Target sequence (a putative bacterial C-factor): MQSLEEENVFTQFLINALGPLKIVKAFLPSLNTNAKLVFLTSKMGSVGDNNSGAYYGYRASKAALNAIAVSLARDLSPKGISVGIFHPGMVATQMTGGQGIPTIESARGLIERIESLNLNNSGKFFHQNGEELPW

Starting binder sequence (a nanobody, or VHH): QVQLQESGGGLVQAGGSLRLSCAASGSLSGSAAMGWYRQAPGKQRELVAVISEALLLYADSVKGRFTISRDNAKNTVYLQMDSLRPEDTAVYYCNAIDFGGEPEEYWGQGTQVTVSS

Here is the predicted structure of the unmutated complex.
């Protein structure tokens, strides 16, 4: 159990944290001023909101993504690049057993967050519905 | 080996819309990114948009008018292009980079988008 759980945690960090950083590194030379960079994170990565525990790897990997995104927001601000850190909501999927909001509602909320994203709100943690979330 | 197939290009009037599709054959890891570049006649190839599991990226020139999305079940990425202008006329190339190991980059053959005034 321990070795299988540890391998899953490692994989979650590779996919959810290191992967996005590698993608940014690869595409950064192609970015023009005023581009928008958006990270699709999760409320489950909020340490301040964690009342239920569990999900060690997933929570940790999304918290790491949040930290990476905030650093990028600071480092890329001089280039005019704004960074969005958005939770898409709990989306009703097979993974959630149908619990949550419709995918169209999440998509519309994300579009609104991307449209309103600018240097003044860069690096802040938002729900797709516009609510600012705790770290 | 991954191959990328674009579709959906064509001729459209200014102010119109097109939806480009890029289907990937083969396996891309969860760390892969797919996206779109474009190259207008006599211009350098420029990045348009990128999507992955955890990241969206839009170039300044297209933000507010173009939307990238994906269908993981079909291994397909879409570019919805609204409010098209003659300056959007270009060959649009699908691109993928897989970061599951050493980075592997893939390109489609391109699809022509022509916006007439």
């Amino acid at each position: 159990m321990q070795s299988l759980e540890e391998e899953n945690v490692f994989t979650q960090f590779l996919i959810n944290a290191l992967g996005p950083l590698k993608i940014v590194k690869a595409f950064l030379p192609s970015l023009n001023t005023n581009a928008k960079l958006v990270f699709l994170t999760s409320k489950m990565g909020s340490v301040g909101d964690n009342n239920s525990g569990a999900y060690y790897g997933y929570r940790a990997s999304k918290a790491a993504l949040n930290a990476i995104a905030v650093s990028l927001a600071r480092d890329l601000s001089p280039k005019g690049i704004s960074v969005g850190i958005f939770h898409p909501g709990m989306v009703a999927t097979q993974m959630t057993g149908g619990q949550g909001i419709p995918t169209i509602e999440s998509a519309r909320g994300l579009i609104e967050r991307i449209e309103s994203l600018n240097l003044n709100n860069s690096g802040k943690f938002f729900h797709q519905n516009g609510e600012e979330l705790p770290w | 080996q991954v191959q990328l197939q674009e579709s959906g290009g064509g001729l459209v009037q200014a102010g119109g819309s097109l939806r480009l599709s890029c289907a990937a054959s083969g396996s891309l890891s969860g760390s892969a990114a797919m996206g779109w570049y474009r190259q207008a006649p006599g211009k350098q190839r420029e990045l348009v948009a990128v999507i992955s599991e955890a990241l969206l990226l839009y170039a300044d020139s297209v933000k507010g008018r173009f939307t990238i999305s994906r269908d993981n079940a079909k291994n397909t990425v879409y570019l919805q292009m609204d409010s098209l202008r003659p300056e959007d006329t270009a060959v649009y190339y699908c691109n993928a980079i897989d970061f599951g190991g050493e980075p592997e980059e893939y390109w489609g053959q391109g699809t022509q988008v022509t916006v007439s005034s």

The site on the target combines a largely hydrophobic helical surface, from P20 to S30, with the following loop and a strand running from K36 to L40. In the starting design, the binder's CDR2 lies along this strand, with A54, L56 and Y58 forming backbone hydrogen bonds to target L40, V38 and K36, respectively. Side chains from the CDRs and framework cover the helix, particularly target I23 and F27. Numbering is sequential along each chain and does not follow an antibody scheme.

All structures and binding effects described here are computed rather than measured. Each candidate adds a mutation to the parent, the best design up to that point.

## Candidate 1: position 33

Mutating A to F at position 33, in CDR1, is predicted to be strongly deleterious. The parent's alanine rests against target I23, whereas the candidate cannot be placed on the target with confidence. A phenyl ring may be too large for the space beside the helix.

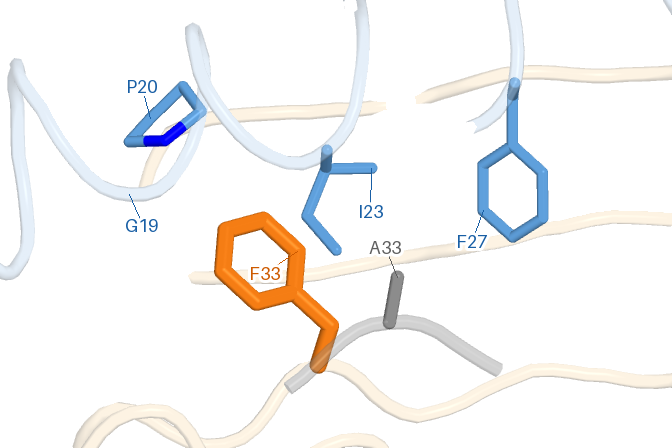
A to F at position 33, with the old side chain in gray, the new one in orange and target residues G19, P20, I23 and F27 in blue. The close-ups each come from a single predicted structure, whose polar contacts are dashed; the description keeps to bonds found in a majority of the models.

## Candidate 2: position 55

With L to V at position 55, in CDR2, the design is predicted to bind better. Leucine contacts target I23, L37 and F39; valine keeps I23 and F39 and exchanges L37 for P20. Binder A33 also gains contact with target F27. The shorter, β-branched side chain plausibly suits a strand conformation and lets the binder settle against the helix. This candidate becomes the parent.

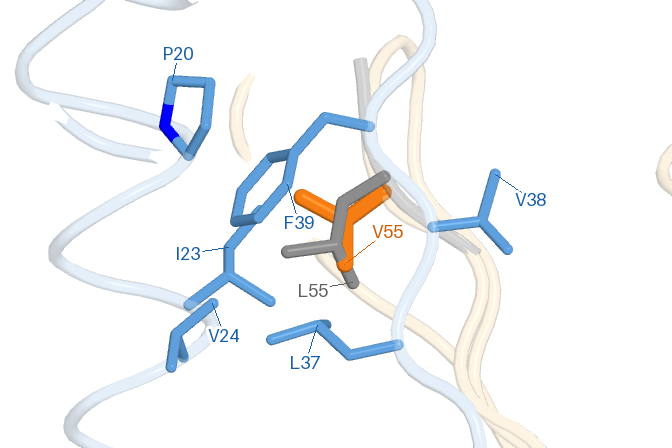
L to V at position 55, with target residues including P20, I23, L37 and F39.

## Candidate 3: position 99

Predicted binding is much weaker after mutation of F to Q at position 99, in CDR3. Phenylalanine spans target K22, I23 and A26, but glutamine retains only K22. A polar amide probably covers this patch poorly, and a new contact between binder A54 and target P20 does not compensate.

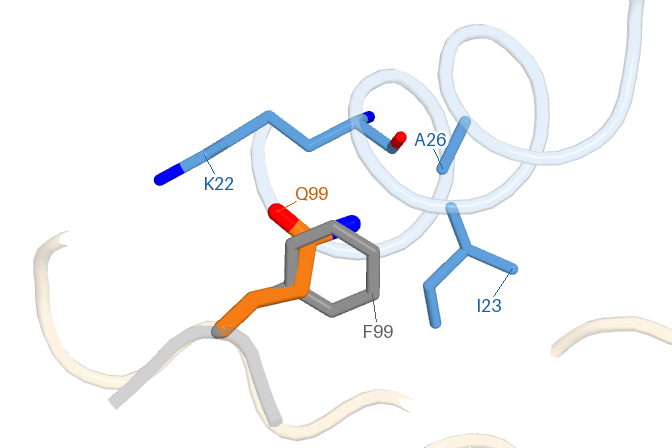
F to Q at position 99, beside target K22, I23 and A26.

## Candidate 4: position 57

The CDR2 mutation of L to I at position 57 is predicted to boost binding. Isoleucine preserves leucine's contacts with target L31 and L37 and also reaches F27. Since the residues are isomers, the gain likely reflects shape, with the relocated branch fitting better between helix and strand. The parent now carries both V55 and I57.

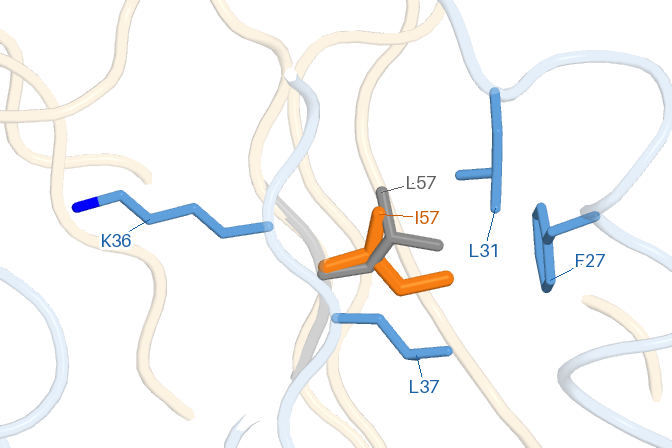
L to I at position 57, with target F27, L31, K36 and L37.

## Candidate 5: position 58

Changing Y to W at position 58, in CDR2, is predicted to diminish binding. Either residue forms the backbone hydrogen bond to target K36 and lies against I114. Elsewhere, binder K63 loses its hydrogen bond to the backbone of target N34 and sits near the likewise positive K36. The cost of the larger ring may therefore be indirect.

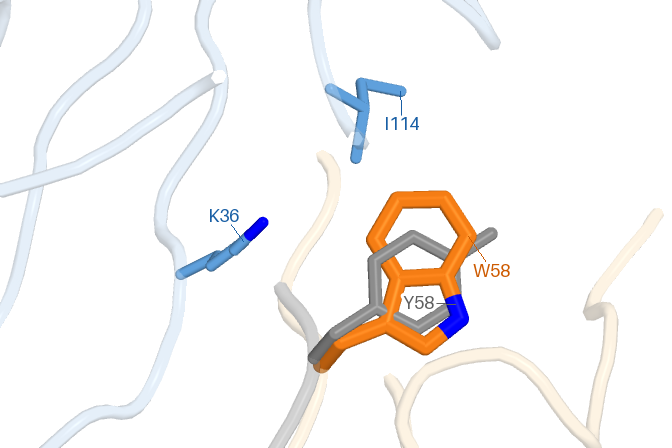
Y to W at position 58, next to target K36 and I114.

## Candidate 6: position 57

The candidate carrying I to V at position 57 is predicted to bind worse. Where isoleucine nestles among target F27, L31 and L37, valine loses F27 and only grazes L31, K36 and L37. Evidently β-branching alone is insufficient, and isoleucine's extra carbon seems to supply the necessary reach.

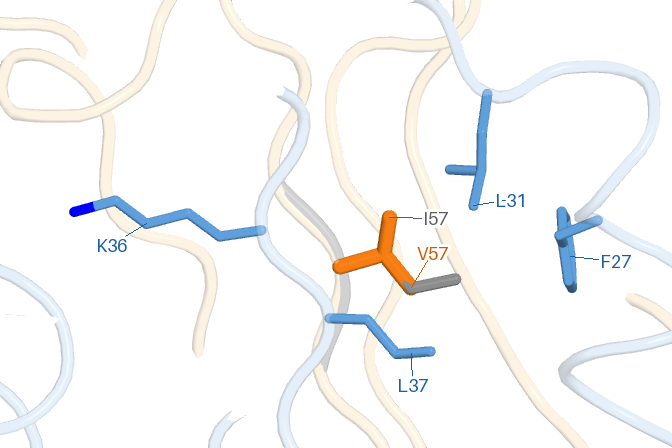
I to V at position 57, shown with target F27, L31, K36 and L37.

## Candidate 7: position 54

Mutation of A to P at position 54, in CDR2, is predicted to be very harmful. Alanine pairs through its backbone with target L40, while proline yields no reliable model of the complex. Proline lacks an amide hydrogen and restricts backbone geometry, either of which could disrupt the strand pairing.

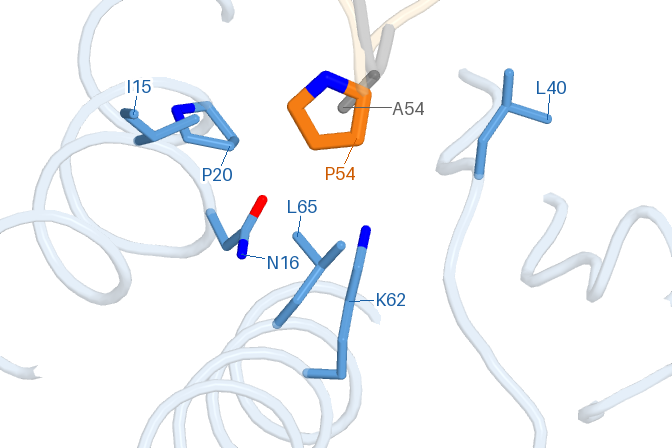
A to P at position 54, with target residues including P20, L40 and L65.

## Candidate 8: position 99

For F to Y at position 99, predicted binding is weaker. Tyrosine maintains the contacts with target I23 and A26 but loses the one with K22. Its hydroxyl may shift the ring away from the lysine or be awkward to accommodate on a mostly nonpolar patch.

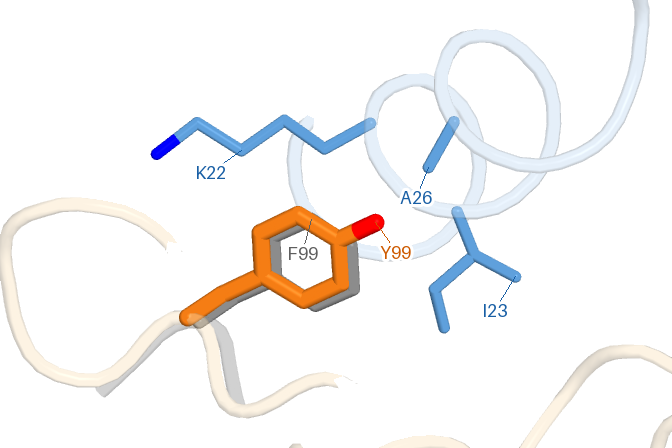
F to Y at position 99, alongside target K22, I23 and A26.

## Candidate 9: position 54

Changing A to F at position 54 is predicted to be neutral. The backbone hydrogen bond to target L40 persists and the ring adds contact with P20, while binder K63 loses its hydrogen bond to target N34. These changes may offset each other, or each may matter little. The parent keeps its alanine.

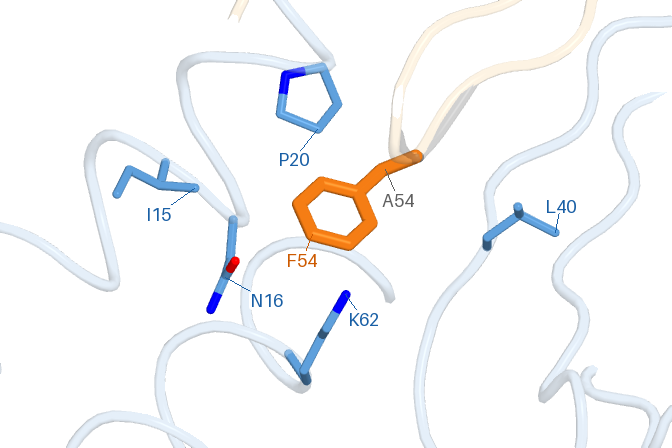
A to F at position 54, with target I15, N16, P20, L40 and K62.

## Candidate 10: position 97

In CDR3, I to L at position 97 is predicted to be deleterious. Both side chains lie against target F27, so the contacts do not explain the difference. Isoleucine may simply fit the ring or support the local backbone better.

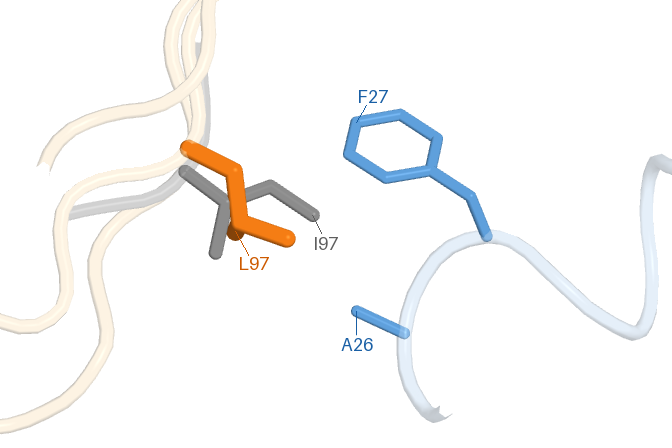
I to L at position 97, near target A26 and F27.

## Candidate 11: position 55

With V to I at position 55, the design is predicted to bind worse. The residue still touches target P20, I23 and F39, but the interface changes elsewhere. Binder L56 and T67 gain contact with target L40 and I111, respectively, while binder K63 loses both its hydrogen bond to N34 and its packing against K36. The added bulk may nudge the binder into a less favorable register.

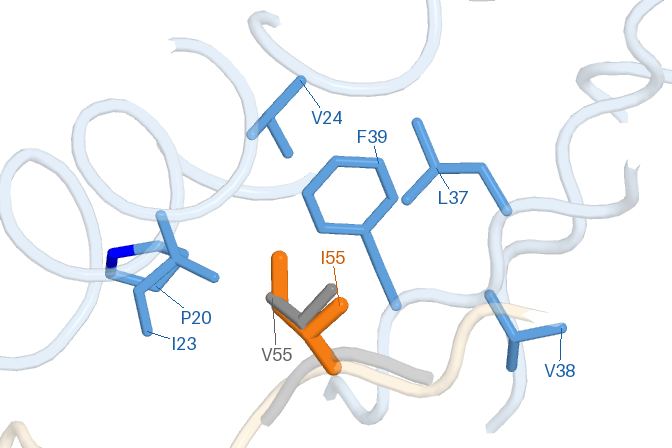
V to I at position 55, with target residues including P20, I23 and F39.

## Candidate 12: position 55

Mutating V to S at position 55 is predicted to diminish binding sharply. Serine keeps contact with target F39 but gives up P20 and I23, and the hydrogen bond from binder K63 to target N34 disappears. A small polar side chain probably leaves this hydrophobic recess underfilled.

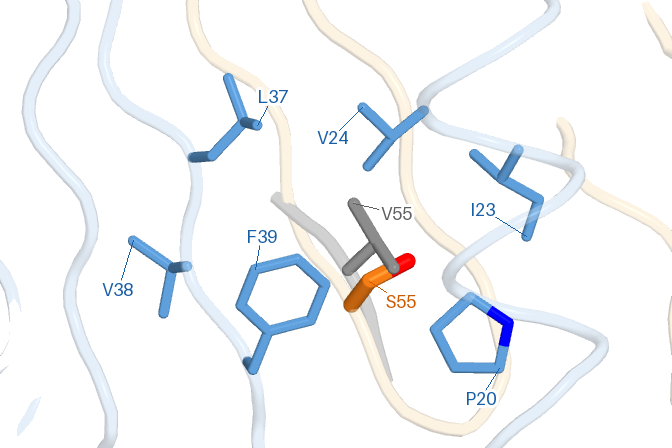
V to S at position 55, among target P20, I23, V24, L37, V38 and F39.

## Candidate 13: position 54

Predicted binding is essentially unchanged by A to V at position 54. Valine preserves the backbone bond to target L40 and adds contacts with P20 and L65. As with phenylalanine, extra packing brings no clear gain, suggesting that this position contributes mainly through its backbone. The mutation is not retained.

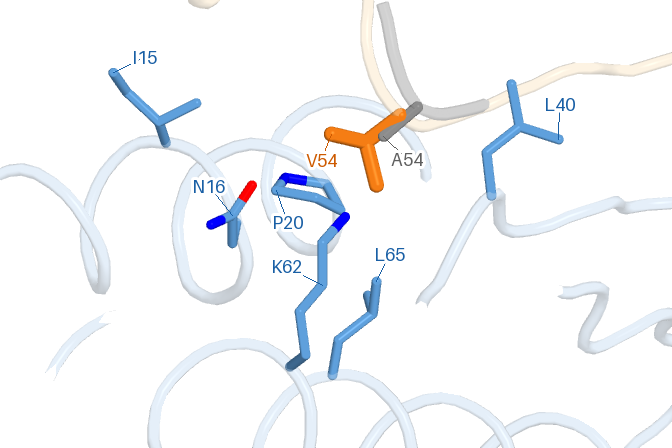
A to V at position 54, with target residues including P20, L40 and L65.

## Candidate 14: position 100

The CDR3 mutation of G to R at position 100 is predicted to be harmless, though of no benefit. Neither residue makes a consistent contact with the target, which probably explains why a large, charged side chain has so little effect. Glycine stays in the parent.

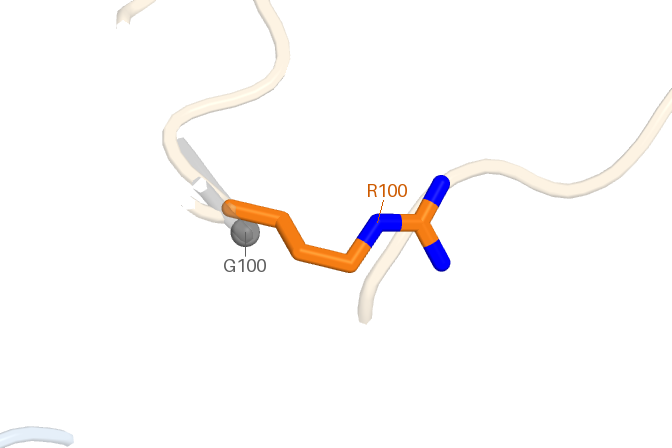
G to R at position 100, with no target residue near enough to be drawn.

## Candidate 15: position 52

A candidate with S to V at position 52, in CDR2, is predicted to bind far worse. Serine only brushes target I23, yet with valine no dependable bound arrangement emerges. So light a contact does not account for the loss. Valine may crowd its neighbors, or the serine hydroxyl may help shape the loop.

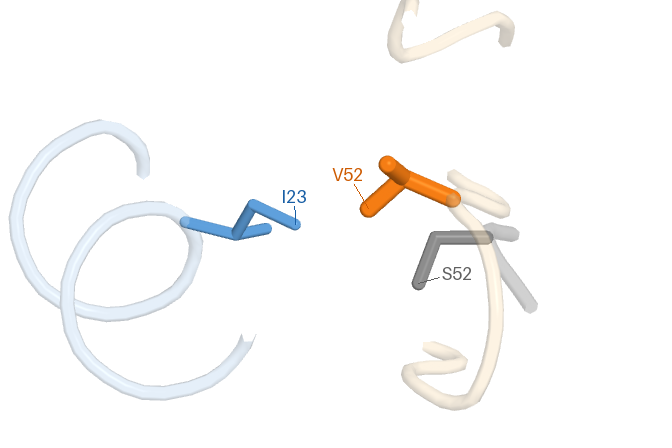
S to V at position 52, beside target I23.

## Candidate 16: position 33

Changing A to Y at position 33 is predicted to be severely deleterious. In the current parent, alanine touches target I23 and F27; with tyrosine, the binder's placement becomes uncertain. The resemblance to the phenylalanine result points to ring size, more than polarity, as the likely cause.

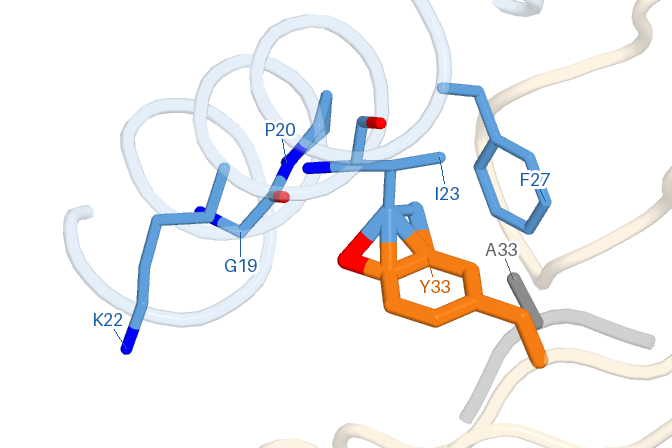
A to Y at position 33, with target G19, P20, K22, I23 and F27.

## Candidate 17: position 99

Mutation of F to L at position 99 is predicted to be neutral. Leucine loses target A26 but keeps K22 and I23, and gains a hydrogen bond from its backbone to K22. An aromatic ring thus appears dispensable when a nonpolar side chain still covers K22 and I23. The parent is unchanged.

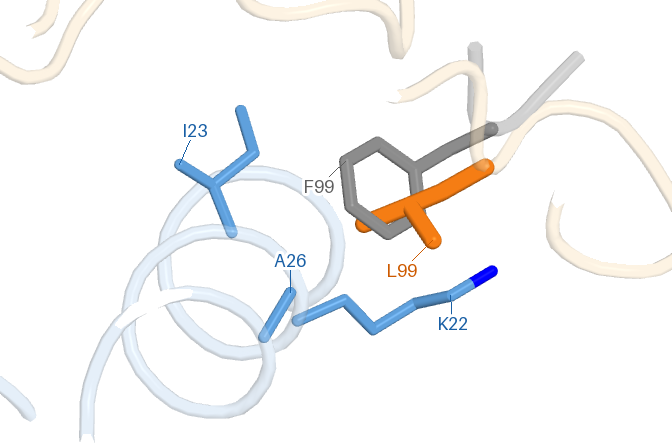
F to L at position 99, against target K22, I23 and A26.

## The resulting design and the target's preferences

The best design overall is candidate 4, which combines L to V at position 55 with L to I at position 57. Its interface is modelled with confidence, and it is predicted to bind far better than the starting nanobody.

Final sequence: QVQLQESGGGLVQAGGSLRLSCAASGSLSGSAAMGWYRQAPGKQRELVAVISEAVLIYADSVKGRFTISRDNAKNTVYLQMDSLRPEDTAVYYCNAIDFGGEPEEYWGQGTQVTVSS

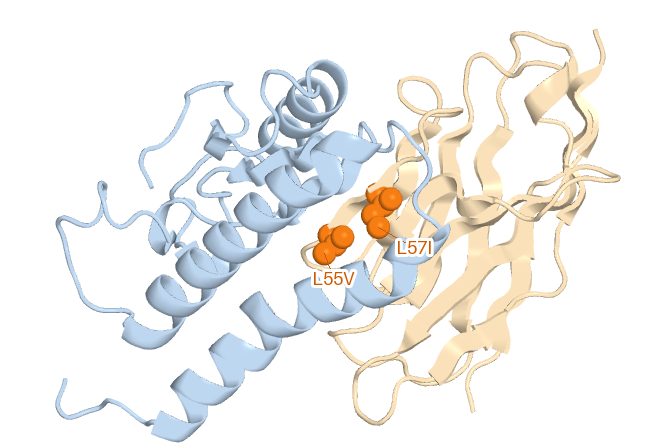
The whole final complex, with the target in pale blue, the binder in pale orange and the side chains that differ from the start as orange spheres.

The predictions favor a binder that pairs its CDR2 backbone with the target strand through positions 54, 56 and 58, and fits the intervening side chains closely between strand and helix. Position 55 does best with compact, hydrophobic valine, ahead of the larger leucine and isoleucine and far ahead of serine. Position 57 does best with isoleucine, which reaches target F27. That ring is also surrounded by binder A33, Y37, L47, V50 and I97, making it the apparent hydrophobic center of the interface.

Elsewhere, the predictions prefer isoleucine to leucine at position 97, tyrosine to tryptophan at 58, and nonpolar phenylalanine or leucine at 99. Position 54 accepts alanine, valine or phenylalanine, and position 100 tolerates arginine. The changes to avoid most, for predicted binding, are aromatic bulk at 33, valine in place of serine at 52, proline at 54, and polar replacements that uncover the target helix, such as serine at 55 or glutamine at 99.